Side-chain changes in a minibinder against cbb3-type cytochrome c oxidase subunit III

The target was cytochrome c oxidase, cbb3-type, subunit III, from Flavobacterium fontis.

Target sequence: MKTTQVDGKYNLGKRIYEKDCASCHDKKMIEYATAPPLGGITKRREKNWLYNYTRNSSKMYSDGDTIALKLRSGNFGLMPSFPNLNDTKLDAVYYYIEKEYQKNKSQKTD

Starting binder sequence: NLSDEEKARRVARILRRILKRILEKKGIKYDPDFYNVALLKRPKPGEFKYVINTDGEGYTPKIAKNLEEALKILEEVKKELQ

Predicted structure:
Amino acid sequence: MKTTQVDGKYNLGKRIYEKDCASCHDKKMIEYATAPPLGGITKRREKNWLYNYTRNSSKMYSDGDTIALKLRSGNFGLMPSFPNLNDTKLDAVYYYIEKEYQKNKSQKTD
Amino acid sequence: NLSDEEKARRVARILRRILKRILEKKGIKYDPDFYNVALLKRPKPGEFKYVINTDGEGYTPKIAKNLEEALKILEEVKKELQ
Repeated sequence: MKTTQVDGKYNLGKRIYEKDCASCHDKKMIEYATAPPLGGITKRREKNWLYNYTRNSSKMYSDGDTIALKLRSGNFGLMPSFPNLNDTKLDAVYYYIEKEYQKNKSQKTD
Repeated sequence: NLSDEEKARRVARILRRILKRILEKKGIKYDPDFYNVALLKRPKPGEFKYVINTDGEGYTPKIAKNLEEALKILEEVKKELQ
């Protein structure tokens, strides 16, 4: 039997992703759907920025955040805010995203 | 349609190899966390099929409806890096 904090973190992240994220974002973190794939996002964005954007994208748009405005102006729809995702939940969801991305990352290097 | 999707995935792989060669010839390391050629899942007629991420930050990828547009984008990227 395997019971670790890592397994629980992954499972929490998976549940949140399937509920809140998967309708717009690719489940393999590679392809474009309604929204861009999230593979590599934790390397491209500072954690503080990423968590604020996830929780409060609408404020970041209204405040004129350069990155948020670029994302909003693209060909993919506006990302809604998820203010109920506290840091623990966001840690879990981005941990899940990175784990799934690493499983599928070879598709980007073929 | 599954056959068409697999053909598109193979084309995307070829386009990705072209992008990788362009970047490497200009001394830019191909890092898949920052660059990619990927499919747009479930495109409708007339919608983009290939999304080409060339800016290293991934904010505003270039978008092609078909192979001809994708190759044109890659040629423009090649010229921009000279």

All structures and all effects on binding described here were computed, not measured.

The first trial, G56→P, made the modelled interaction much stronger. The binder's loop glycine had no lasting contact with the target, whereas the proline formed a backbone hydrogen bond to target R44. Binder A38, Y59 and P61 also gained contacts with target E31, L71 and F76, respectively. Proline restricts the backbone and may have held the loop in a shape suited to this surface. This design became the baseline.

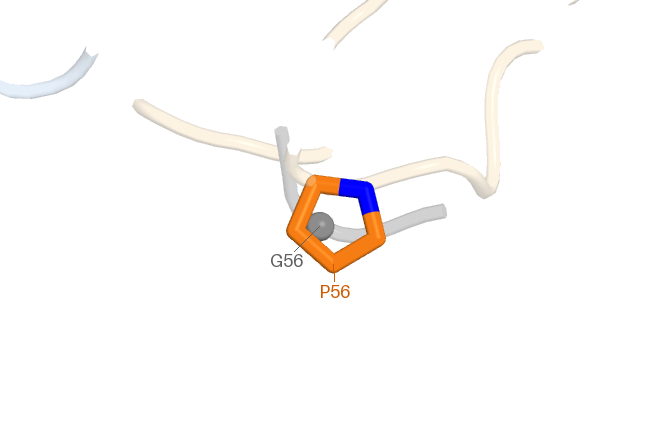
G56→P, with no target residue near enough to draw; close-ups show the old side chain in gray, the new in orange and target residues in blue. In every panel, a dashed line is a polar contact in that particular model; the text goes by what most predictions agree on, which may be fewer bonds.

E24→K left predicted affinity essentially unchanged. Neither side chain at this site in the binder's first helix engaged the target consistently, which probably explains why the charge reversal mattered so little. The baseline was kept.

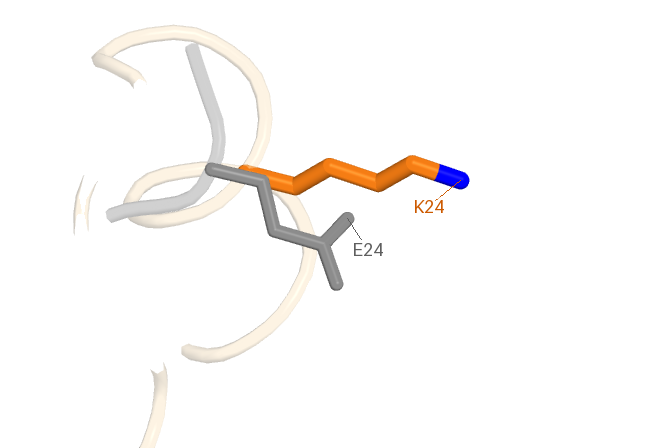
E24→K, with no target residue close enough to be shown.

With N53→I, in the binder's second strand, the design came out far behind in the prediction. The asparagine had only grazed target Y32 and R44, yet with isoleucine the binder could not be placed reliably. Such light contacts do not explain the loss, although a small polar residue may have supported the local fold.

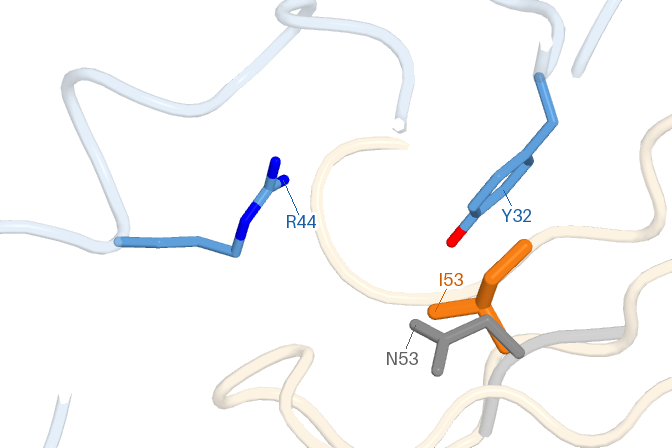
N53→I beside target Y32 and R44.

I63→V was predicted to be tolerated, without displacing the baseline. In the binder's third strand, isoleucine had rested against target N75 and F76, which the shorter valine scarcely reached, while binder Y30 gained contact with target T109. Close packing at position 63 thus appeared dispensable.

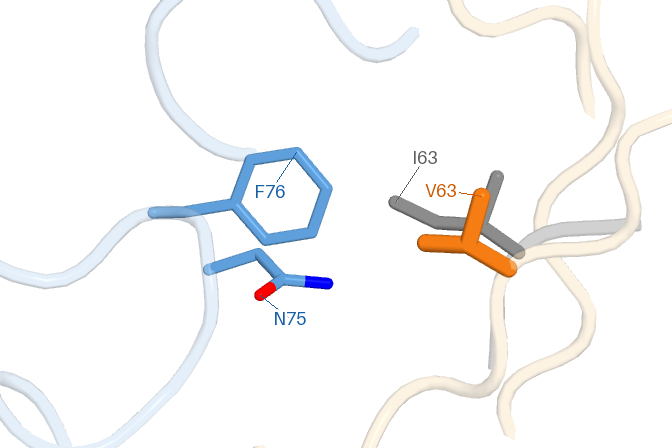
I63→V beside target N75 and F76.

Predicted affinity was far lower after D33→E. The binder's loop aspartate had formed salt bridges with target K43 and K105, a hydrogen bond to target Y101 and a backbone hydrogen bond to target R44. Glutamate retained the charge but gave no dependable model of the complex, suggesting that one extra methylene put the carboxylate out of register with these partners.

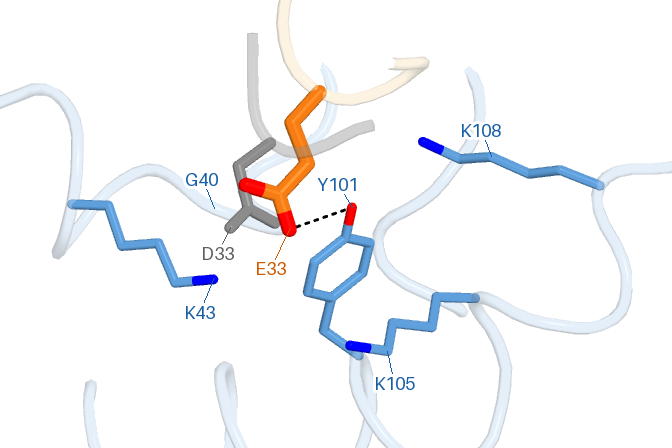
D33→E among target G40, K43, Y101, K105 and K108.

D33→Q was likewise predicted to be severely damaging, and the binder's placement again became uncertain. Glutamine has the length of glutamate and lacks the charge needed for salt bridges to the target lysines. Together, the two variants suggested that this site called for the short reach of aspartate, since charge alone had not sufficed.

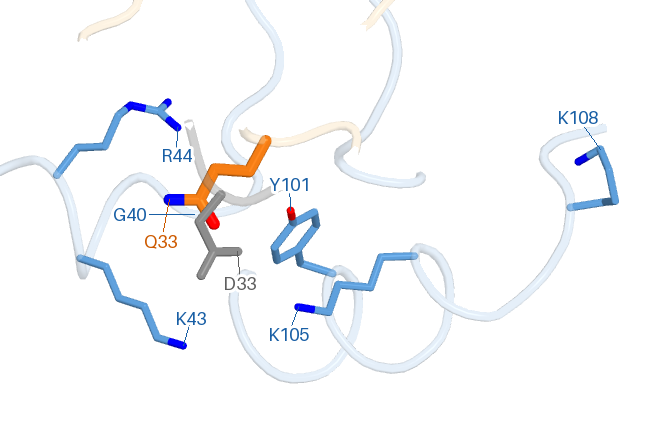
D33→Q among target G40, K43, R44, Y101, K105 and K108.

The modelled interaction became weaker with F34→Y. Phenylalanine in this binder loop had lain against target K43 and R44, whose long side chains offer hydrocarbon surface to a ring. Tyrosine kept only the K43 contact, perhaps because accommodating its hydroxyl shifted the ring.

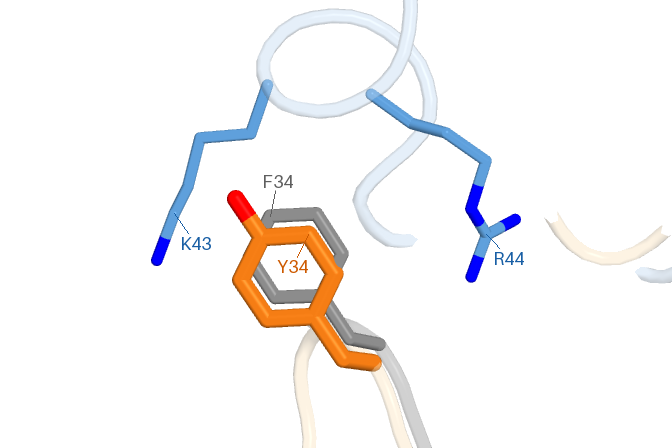
F34→Y next to target K43 and R44.

E57→Y came out about level in the prediction and was not carried forward. The binder's loop glutamate had made a salt bridge and a backbone hydrogen bond with target R45. Tyrosine preserved only the latter, and binder P56 lost its hydrogen bond to target R44. A negative charge therefore seemed unnecessary here.

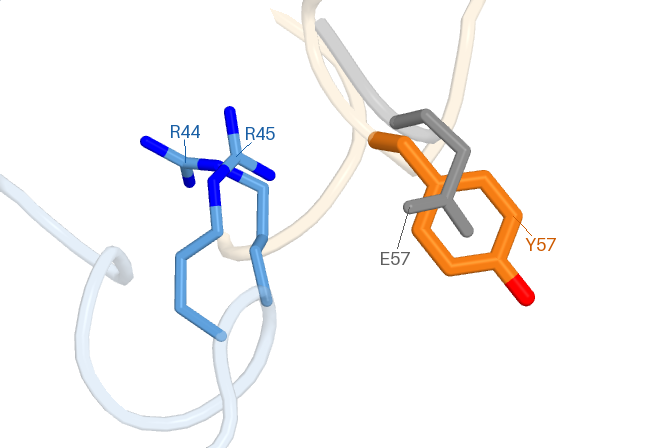
E57→Y next to target R44 and R45.

I63→W lowered predicted affinity sharply. Tryptophan still met target N75 and F76, but binder N36 lost a hydrogen bond to the backbone of target I30, and binder A38 and P61 parted from target E31 and F76, respectively. As valine had been tolerated, the likely problem was bulk, with the large ring nudging the binder out of position.

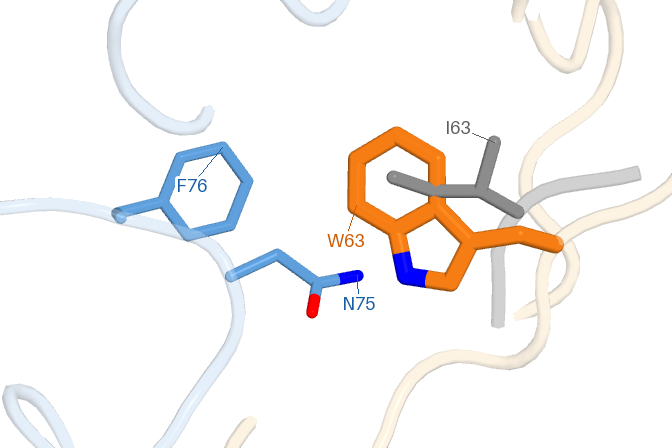
I63→W against target N75 and F76.

G58→P made the modelled interaction much weaker. The binder's loop glycine had brushed target R44 and L71, whereas proline lightly touched target P36. Binder E57 lost its backbone hydrogen bond to target R45, and binder Y59 and L40 lost contact with target I67 and A33, respectively. The loop may have needed a backbone conformation available to glycine but closed to proline.

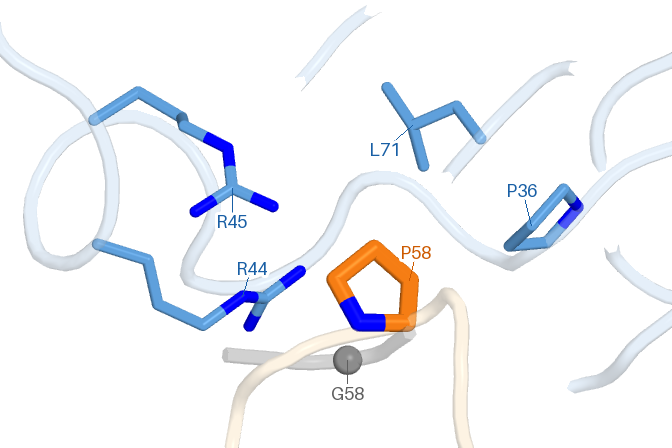
G58→P with target P36, R44, R45 and L71.

E57→D fell behind the baseline in the prediction. Aspartate kept the backbone hydrogen bond to target R45 but not the salt bridge. Binder P61 left target F76, while binder Y30 gained contacts with target K108 and T109. Tyrosine had given up the same salt bridge without a penalty, so that loss alone could not explain the result; aspartate may instead have altered the loop's shape.

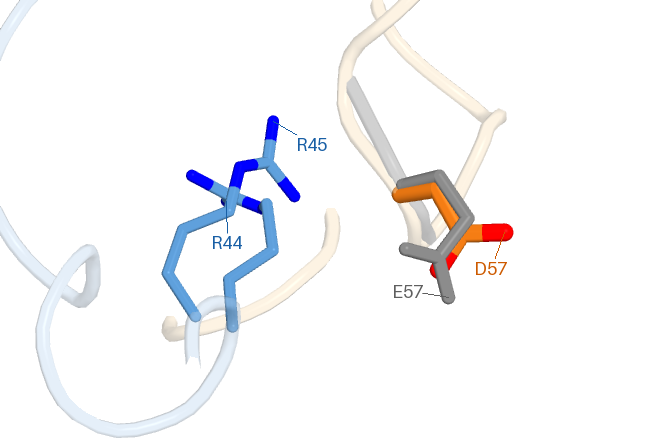
E57→D near target R44 and R45.

R9→E was predicted to be damaging. Arginine in the binder's first helix had formed a salt bridge with target E31, and the change placed two negative charges close together instead. The expected repulsion apparently outweighed a new backbone hydrogen bond from binder L39 to the same glutamate.

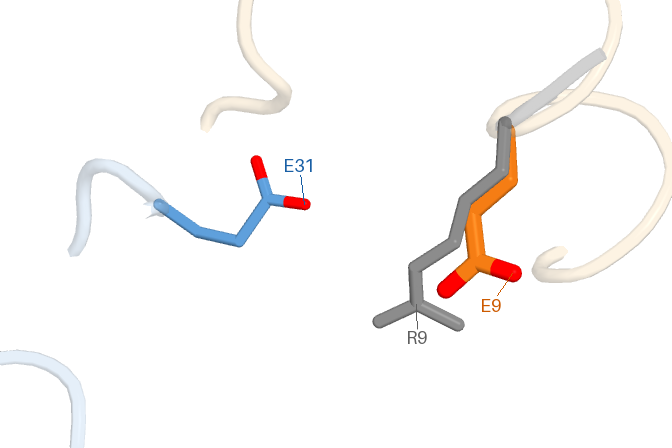
R9→E facing target E31.

For N36→K, in the binder's first strand, predicted affinity was much lower. Lysine kept the hydrogen bond to the backbone of target I30 but lost asparagine's contact with target K108. Binder R16 and Y30 also lost their hold on target Q107 and K108, although binder R42 gained a hydrogen bond to the backbone of target A33. A longer, positive side chain may have pushed the K108 segment away.

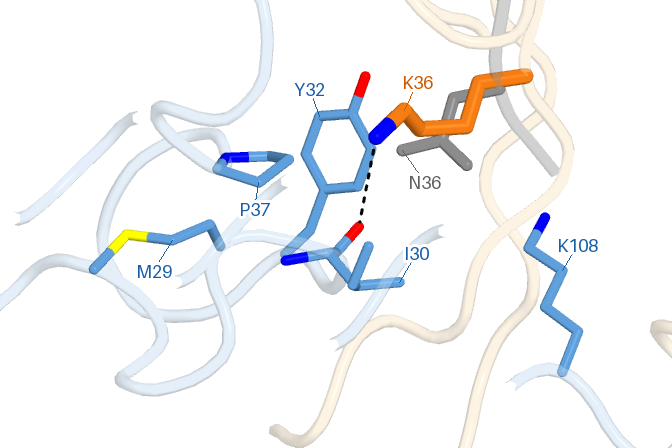
N36→K with target M29, I30, Y32, P37 and K108.

P61→K weakened the modelled interaction. This binder loop proline had touched the rings of target Y32 and F76, and lysine retained only Y32. The hydrogen bond from binder N36 to target I30 and the contact of binder A38 with target E31 also disappeared. A compact, rigid residue probably suited this aromatic surface better than a flexible, charged one.

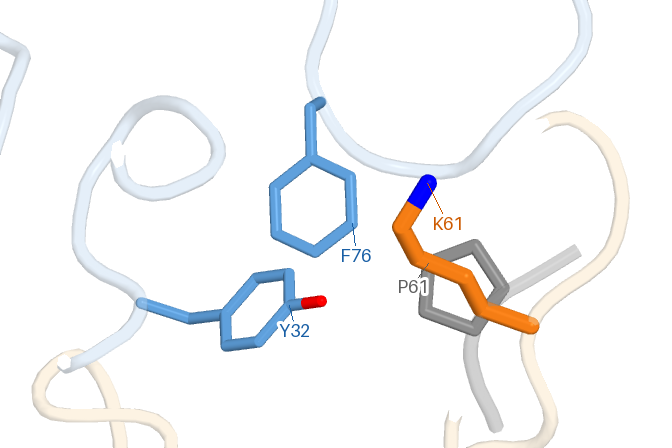
P61→K with target Y32 and F76.

Y59→I was predicted to be advantageous and became the baseline. Like tyrosine, isoleucine in this binder loop lay against target I67, K70 and L71. Binder R42 gained a hydrogen bond to the backbone of target N75, while binder P56 and P61 lost their links to target R44 and F76, respectively. These contacts did not clearly explain the gain, though an aliphatic side chain may have fitted the largely nonpolar helical patch better.

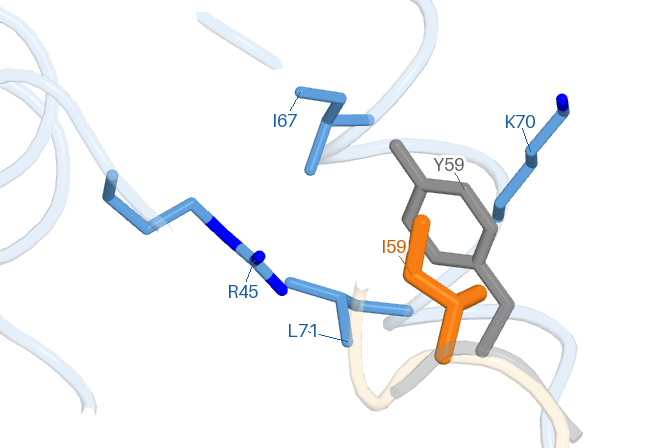
Y59→I with target R45, I67, K70 and L71.

The modelled interaction grew stronger with L39→I, and the change was kept. Both residues, in the binder's first strand, contacted target E31 and hydrogen-bonded backbone to backbone with target Y32. Binder R9 settled against target E31, and binder E5 no longer lay near that like charge, but binder K41 lost a salt bridge to it and binder R42 lost its bond to target N75. Beta-branched residues favor strands, so isoleucine may have steadied the backbone pairing.

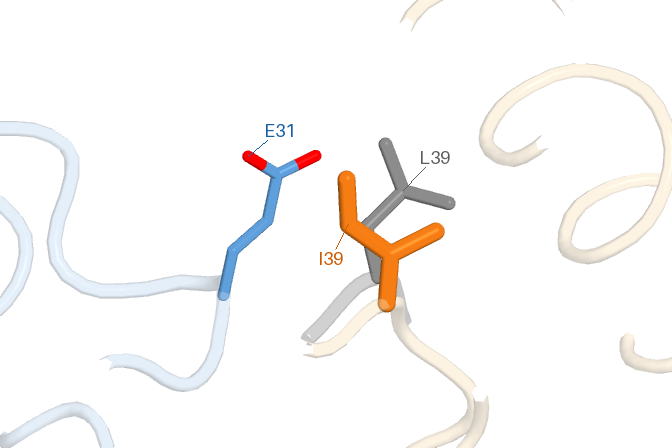
L39→I beside target E31.

The best design carried L39→I/G56→P/Y59→I. Its predicted affinity was far higher than that of the starting binder, and its interface was modelled with confidence.

Final binder sequence: NLSDEEKARRVARILRRILKRILEKKGIKYDPDFYNVAILKRPKPGEFKYVINTDPEGITPKIAKNLEEALKILEEVKKELQ

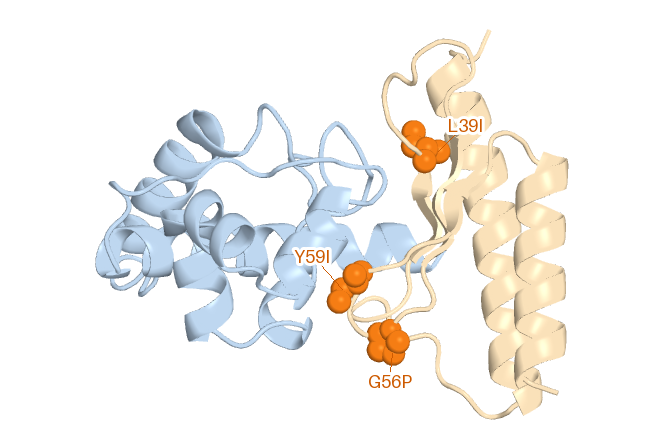
The final complex, with the target in pale blue, the binder in pale orange and the changed side chains as orange spheres.

Overall, the predictions favored a binder with aspartate at position 33, held among target K43, Y101 and K105, and phenylalanine at 34 against target K43 and R44. They favored backbone pairing of binder positions 39 and 41 with target Y32, with isoleucine at 39, arginine at 9 opposite target E31, and asparagine at 36 between target I30 and K108. Further along the binder, they preferred asparagine at 53, proline at 56 and 61, glycine at 58, and isoleucine at 59 against target I67, K70 and L71. Position 24 accepted either charge, 57 glutamate or tyrosine, and 63 isoleucine or valine. The predictions argued most strongly against a longer side chain at 33, lysine at 36, isoleucine at 53, proline at 58 and tryptophan at 63, and also against an acid at 9, tyrosine at 34, aspartate at 57 and lysine at 61.